Side-chain swaps in a nanobody against an ABM domain-containing protein

The target is an ABM domain-containing protein, or possibly one domain of it. Its site combines a helical surface with neighboring loops and the edge of a strand.

Target sequence: MIYEIALLPIHPTHVDTFTHAFAEVAPLLSRAKGHVSHVLAQGIESPHQFNLIVQWQTLEDHAPGFEASEDHQVFMAHLTPYFSEEPTVYHVQGGAFETHAPTSPGGARLDDNRPTP

Starting nanobody (VHH) sequence: QVQLVESGGGLVQAGGTLKLSCAASGSISSINQMAWYRQAPGKQRELVASITPDGITLYADSVKGRFTISKDNAENTLYLRMNSLKPEDTAVYYCKAMTWSFSRFGTYWGQGTQVTVSS

The two are predicted to dock like this:
């Protein structure tokens, strides 16, 4: 499977408004053909540096698929005002994250559904 | 290719008004953001205001309420109307355009126009 890594440098004074702007247009990303999941992650060492991590079924679903769409045009129009510098976008290939549910006290398990290759 | 040419700078007294212009030419349909930046002597270049093709704007806190960014799509010209000018606004003002396509971003700068605000 394919992961898109988008490094988004955000103006330091507009971080909060950026996260609201992203939430408003996130449905355009979520409904894209081949979209599996995504997360918008704020940098810890650099709080105005965000990482948009998107899981795609194929590379072509993101580029040129989503990037050529009208939804992408709207998505980018709402987000680009917040960019302080050029974003960096690249792709990596890998498996799904391994996920383990926490165990409740007393031995009851809440969730033990692990993804398989 | 995008070319940007600024004009409208000059000397003005504190409290005055100026209007900067930035004429864009070349591959202007690919522009996804335009902005004004400024650089005072000995300081880093800083964002003043930005605008998207559909009119979404963003302002630096130091200019909010005093400056207005706008774009005339028919003339392909970006404007910055600067009201209530202060000596602290003295800087070279630069026009910037950002483009993107297929995960590739491009950045273009104008030559700059000097704004000097006397006390």
């Amino acid at each position: 499977m394919i992961y898109e890594i988008a490094l988004l440098p955000i103006h330091p004074t507009h971080v909060d408004t950026f996260t609201h702007a992203f939430a408003e247009v996130a449905p355009l990303l979520s409904r894209a053909k081949g979209h599996v999941s995504h997360v918008l992650a704020q940098g810890i060492e650099s709080p105005h540096q965000f990482n948009l991590i998107v899981q795609w079924q194929t590379l072509e679903d993101h580029a040129p698929g989503f990037e050529a769409s009208e939804d992408h045009q709207v998505f980018m129009a709402h987000l680009t005002p917040y960019f302080s510098e050029e974003p960096t976008v690249y792709h990596v290939q890998g498996g799904a994250f391994e996920t383990h549910a926490p165990t409740s006290p007393g031995g009851a398990r809440l969730d033990d559904n692990r993804p398989t290759p | 290719q995008v070319q940007l040419v600024e004009s409208g700078g000059g000397l003005v007294q504190a409290g005055g008004t100026l209007k900067l212009s930035c004429a864009a030419s070349g591959s202007i349909s690919s522009i996804n953001q335009m902005a004004w930046y400024r650089q005072a002597p000995g300081k880093q270049r800083e964002l003043v205001a930005s605008i998207t093709p559909d009119g979404i704007t963003l302002y630096a806190d130091s200019v909010k309420g005093r400056f207005t960014i706008s774009k005339d799509n028919a003339e392909n010209t970006l404007y910055l109307r600067m009201n209530s000018l202060k000596p602290e606004d003295t800087a070279v003002y630069y026009c910037k355009a950002m483009t993107w396509s297929f995960s590739r971003f491009g950045t273009y700068w104008g030559q700059g126009t000097q704004v000097t605000v006397s006390s």

Residues are numbered sequentially along each chain, not by an antibody scheme. The target's helices contribute Glu67 and much of the stretch from His72 to Tyr82, its loops His11, His14 and Phe83 to Pro87, and the strand Val89. All structures and changes in binding are computed predictions, unconfirmed by measurement. Each variant is built on, and compared with, the best design so far, called the baseline.

1. With Thr52→Ser, the predicted association with the target improves greatly. In the binder's CDR2, threonine rests against target Pro81. Serine keeps that contact, packs on Ala77 and hydrogen-bonds to its backbone. Shedding a methyl group probably lets the hydroxyl approach the helix more closely. Binder Gln33 and Ser50 gain hydrogen bonds to the backbones of target Phe83 and Pro81, respectively, and Asp54 reaches Ala77. Meanwhile, binder Trp100 leaves Thr80 and Phe102 loses its backbone bond to Glu67. Ser52 enters the baseline.

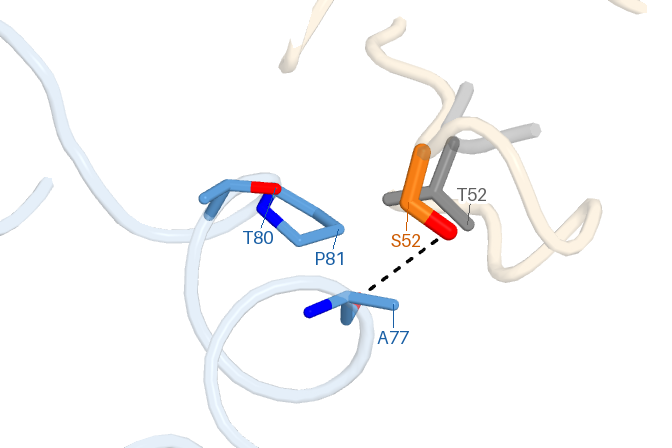
Thr52→Ser beside target Ala77, Thr80 and Pro81, with the old side chain gray, the new one orange and the target's residues blue. Only one of the repeated predictions is pictured each time, with dashes for its possible hydrogen bonds; only those that persist from model to model count as bonds in the text.

2. Under Gly106→Lys, modelled binding is essentially unaffected. This CDR3 position only grazes target Glu86, whichever residue occupies it. Lysine could in principle pair with the glutamate, but no salt bridge appears, so proximity to an opposite charge seems insufficient. The baseline keeps Gly106.

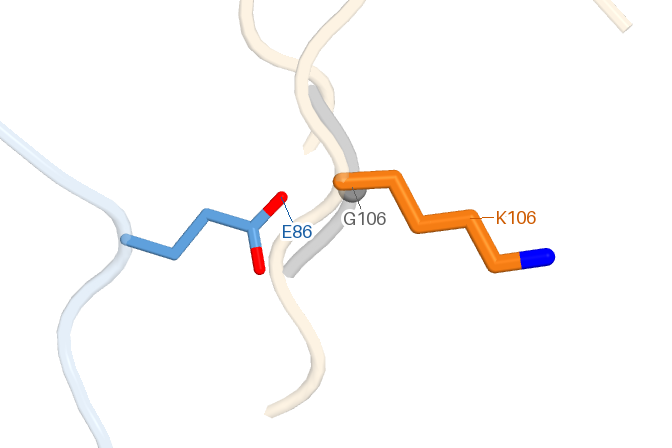
Gly106→Lys near target Glu86.

3. Gln33→Leu leaves predicted affinity near that of the baseline. The CDR1 glutamine packs on target Thr80 and hydrogen-bonds to the backbones of Thr80 and Phe83. Leucine cannot make those bonds, but packs on both Thr80 and Pro81, while binder Ser50 loses its packing on Pro81. The new nonpolar contact may roughly offset the losses. Gln33 stays.

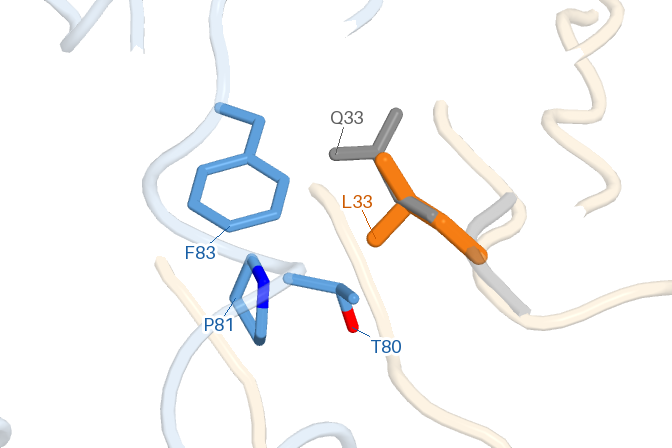
Gln33→Leu with target Thr80, Pro81 and Phe83.

4. Upon Ser52→Tyr + Phe105→Tyr, the complex is predicted to form far less readily. No reliable binding arrangement emerges. In the baseline, Ser52 sits against target Ala77 and Pro81, and Phe105 of CDR3 lies on Met76, Glu86 and Pro87. A tyrosine ring may be too large at 52, or an added hydroxyl unwelcome at 105, but the pair does not separate these possibilities. Neither swap is kept.

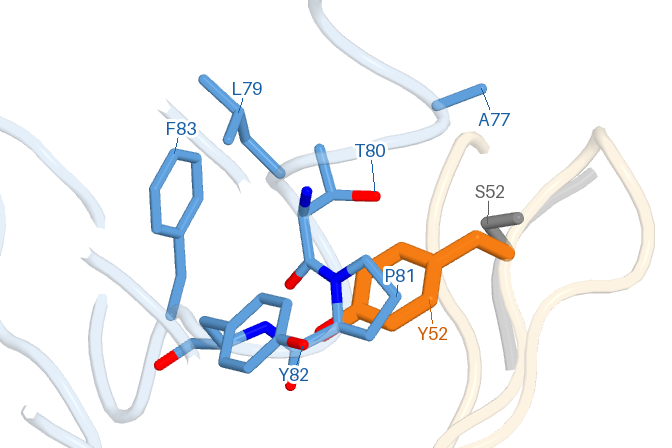
Ser52→Tyr, with the variant laid onto the baseline pose, beside target Ala77, Thr80, Pro81 and Phe83.

5. With Ile56→Met, the computed association seems to hold. Isoleucine in CDR2 touches target His78 and Pro81, whereas the longer, more flexible methionine touches only His78. This suggests some latitude in the shape of the nonpolar side chain here. The baseline retains Ile56.

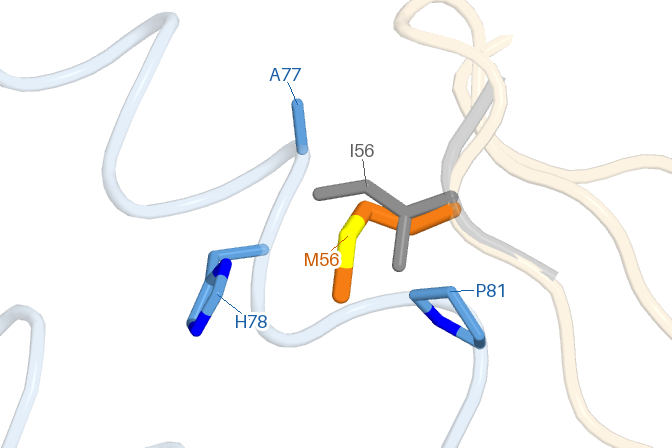
Ile56→Met with target Ala77, His78 and Pro81.

6. Under Leu58→Phe, predicted binding is much worse. The CDR2 leucine fits against target His14, Pro81 and Tyr82, but phenylalanine keeps only Pro81. Binder Asn32 also loses its backbone hydrogen bond to Thr80, Gln33 its packing on Thr80, and Ser50 its bond to the Pro81 backbone. The rigid ring probably fits poorly enough to disturb contacts well beyond its own. The swap is discarded.

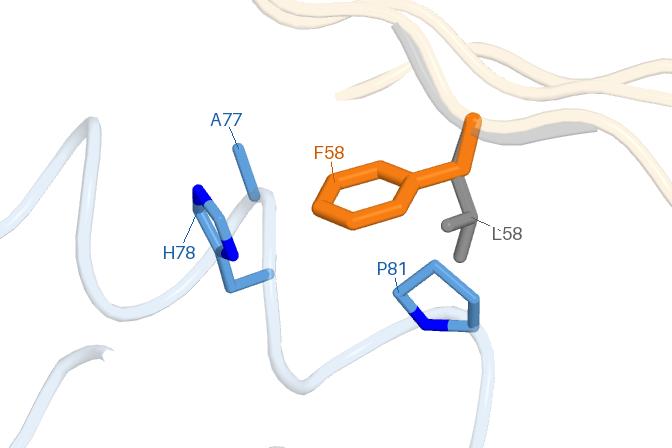
Leu58→Phe, with the earlier binder laid onto the new pose, near target Ala77, His78 and Pro81.

7. Asn32→Met + Thr107→His sharply lowers predicted affinity. The model finds no dependable placement for this variant. Baseline Asn32, in CDR1, packs on target Thr80 and bonds to it through its own backbone. Thr107, in CDR3, packs on Glu86 and hydrogen-bonds to it through both backbone and side chain. Larger residues could upset either polar contact, and neither swap can be singled out. Both original residues remain.

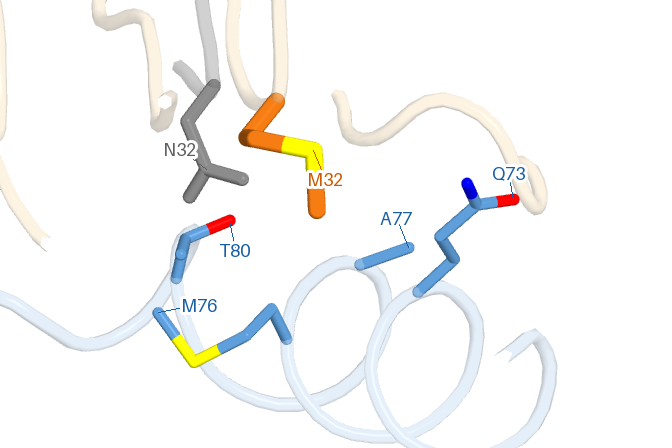
Asn32→Met near target Gln73, Met76, Ala77 and Thr80.

8. Upon Ser52→Pro, the modelled complex forms less readily. Proline still packs on target Ala77 and Pro81, but has no donor for the hydrogen bond to the Ala77 backbone. Binder Gln33 gains packing on Pro81 yet loses its bond to Phe83, while Asp54 leaves Ala77 and Ile56 leaves Pro81. Compactness alone appears insufficient, and proline may also constrain the loop. Ser52 stays.

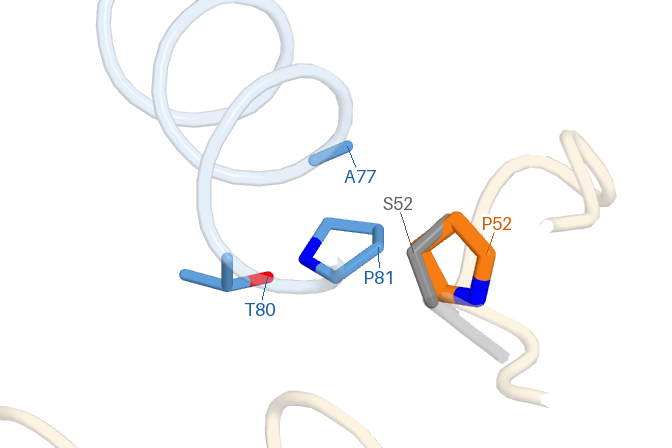
Ser52→Pro beside target Ala77, Thr80 and Pro81.

9. With Leu58→Ile, the predicted association improves. Isoleucine preserves the contacts with target His14, Pro81 and Tyr82 and adds one with His11. The two side chains have nearly the same volume, so the gain probably comes from shape, with branching nearer the backbone suiting this patch of rings. Ile58 is carried forward.

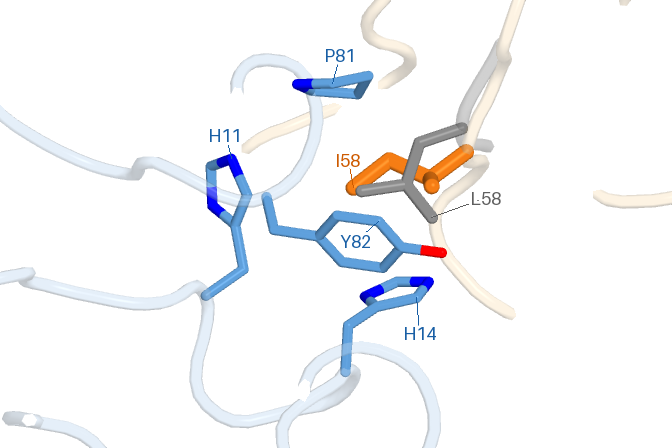
Leu58→Ile among target His11, His14, Pro81 and Tyr82.

10. Under Phe102→Arg, computed binding is better. The CDR3 phenylalanine lies against target Glu67 and Ala68, whereas arginine makes no persistent contact, and binder Ser103 loses its packing on Val89. The contacts do not explain the gain. A positive charge near an acidic surface might help, but no salt bridge is seen. Arg102 joins the baseline.

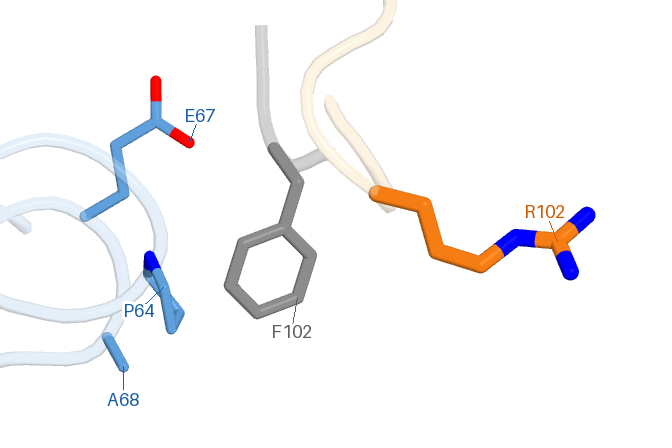
Phe102→Arg near target Pro64, Glu67 and Ala68.

11. Asn32→Asp diminishes predicted affinity relative to the baseline. Both residues hydrogen-bond to target Thr80 through the binder's backbone, so the contacts offer no explanation. Since the side chains are similar in shape, a plausible cost is placing a negative charge, which prefers water, at the interface. Asn32 is retained.

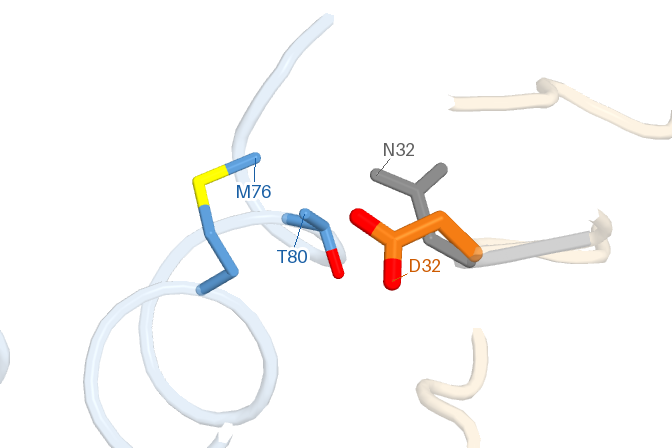
Asn32→Asp beside target Met76 and Thr80.

12. Upon Ile58→Val, the complex is expected to form much less readily. Isoleucine in the current baseline touches target His14, Pro81 and Tyr82, while valine, one carbon shorter, reaches only His14. Binder Ser50 loses its packing on Pro81, although Phe105 gains contact with Phe83. Taken with the leucine and phenylalanine results, this suggests that position 58 needs both sufficient reach and a compatible shape. Ile58 stays.

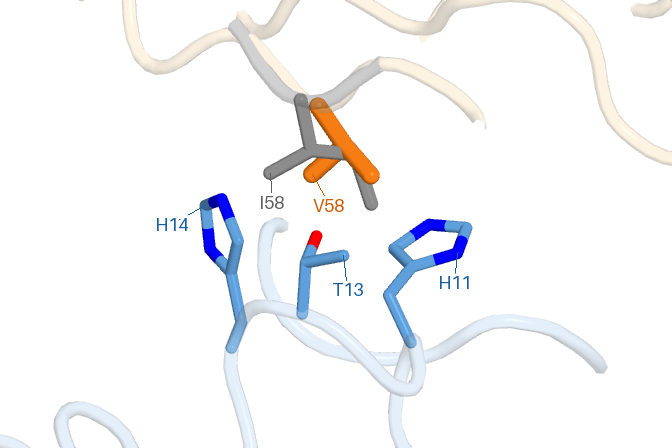
Ile58→Val, with the earlier binder laid onto the new pose, near target His11, Thr13 and His14.

13. With Trp100→Phe, the modelled association deteriorates greatly. The CDR3 tryptophan spans target Glu67, His72 and Met76. Phenylalanine keeps the latter two but exchanges Glu67 for Thr80, and the binder shifts. Binder Asn32, Gln33 and Ser103 make new hydrogen bonds, yet the same three contacts lost under Leu58→Phe disappear. Reaching Glu67 from this position may help hold the binder in register. The baseline keeps Trp100.

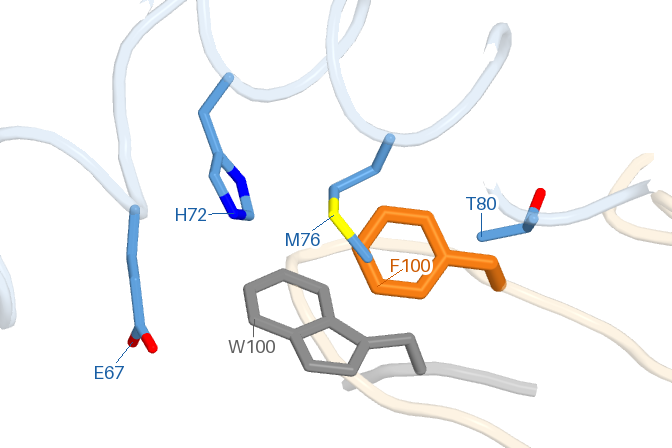
Trp100→Phe with target Glu67, His72, Met76 and Thr80.

14. Under Ser52→Asp, predicted binding is far worse. No credible pose is found, so the reason must be inferred. Serine probably donates its hydrogen bond to the backbone carbonyl of target Ala77. Aspartate cannot ordinarily do so, and would press a negative charge against that oxygen and the nonpolar ring of Pro81. The swap is dropped.

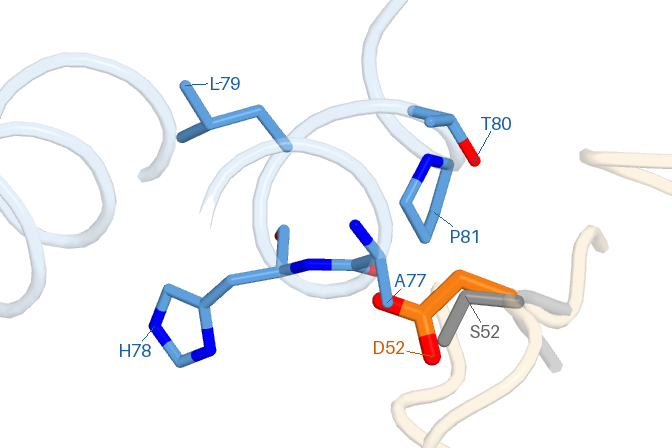
Ser52→Asp, with the variant laid onto the baseline pose, beside target Ala77, His78, Thr80 and Pro81.

15. Asp54→Ser leaves computed affinity about where it was. The CDR2 aspartate packs on target Ala77, which the shorter serine only brushes. Neither that contact nor the negative charge appears essential, though their removal could have offsetting effects. Asp54 remains in the baseline.

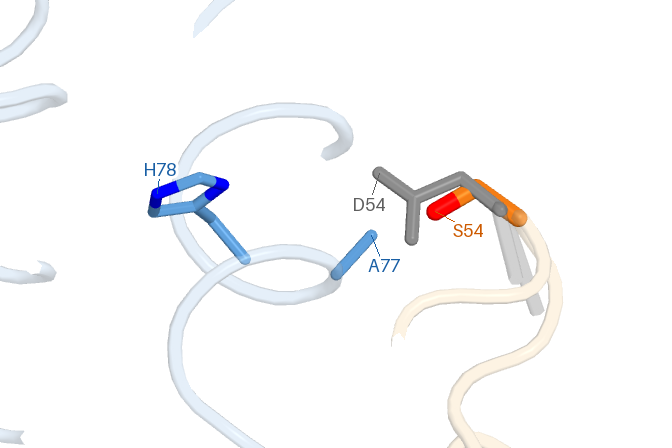
Asp54→Ser near target Ala77 and His78.

16. Upon Asp54→Leu + Trp100→Lys, the complex is predicted to form more readily. Leucine extends the contact at 54 from target Ala77 to Val74, matching a nonpolar side chain to a nonpolar patch. Lysine gives up His72 but still packs on Met76 and forms a salt bridge with Glu67, the residue that phenylalanine fails to reach. Binder Met98 gains contact with Phe83, and Ser103 regains Val89. Both swaps are chemically plausible contributors, but neither is tested alone. Both are kept.

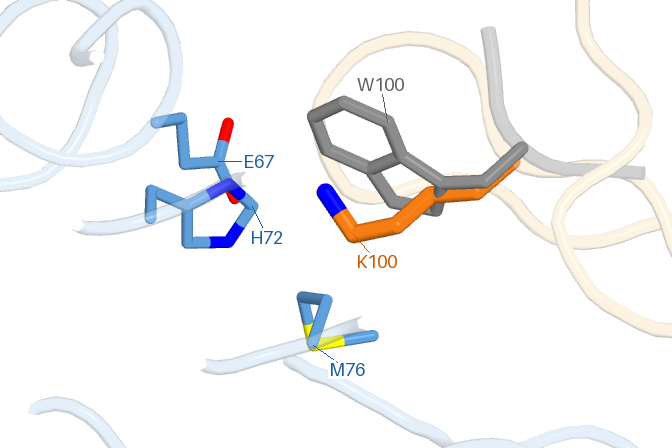
Trp100→Lys with target Glu67, His72 and Met76.

The best design overall carries Thr52→Ser + Asp54→Leu + Leu58→Ile + Trp100→Lys + Phe102→Arg. Its interface is modelled with confidence, and it is predicted to bind far better than the starting nanobody.

Final sequence: QVQLVESGGGLVQAGGTLKLSCAASGSISSINQMAWYRQAPGKQRELVASISPLGITIYADSVKGRFTISKDNAENTLYLRMNSLKPEDTAVYYCKAMTKSRSRFGTYWGQGTQVTVSS

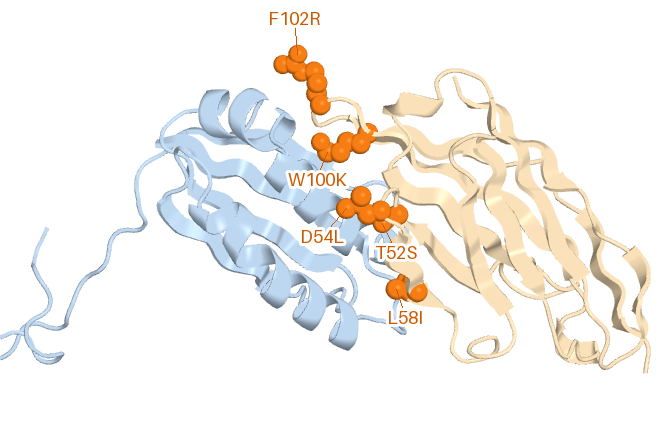
The whole final complex, with the target pale blue, the binder pale orange and side chains that differ from the start shown as orange spheres.

Against this target, the predictions favor a close fit around its Ala77 to Tyr82 stretch. Binder position 52 does best with serine, small and neutral, bonding to the Ala77 backbone. Position 58 favors isoleucine against target His14, Pro81 and Tyr82. Binder Asn32, Gln33 and Ser50 add hydrogen bonds to Thr80, Phe83 and Pro81, although leucine is tolerated at 33. Positions 56 and 106 also accept the alternatives tried.

In CDR3, the predictions favor a side chain at 100 long enough to reach target Glu67 while packing on Met76. Lysine serves when accompanied by Leu54 on target Val74 and Ala77. Arginine is preferred to phenylalanine at 102, for uncertain reasons. Binder Phe105 and Thr107 hold the target's Glu86 region, though neither is varied alone. The choices to avoid are aspartate at 32 or 52, proline or threonine at 52, valine or phenylalanine at 58, and phenylalanine at 100, along with the pairs Tyr52 + Tyr105 and Met32 + His107.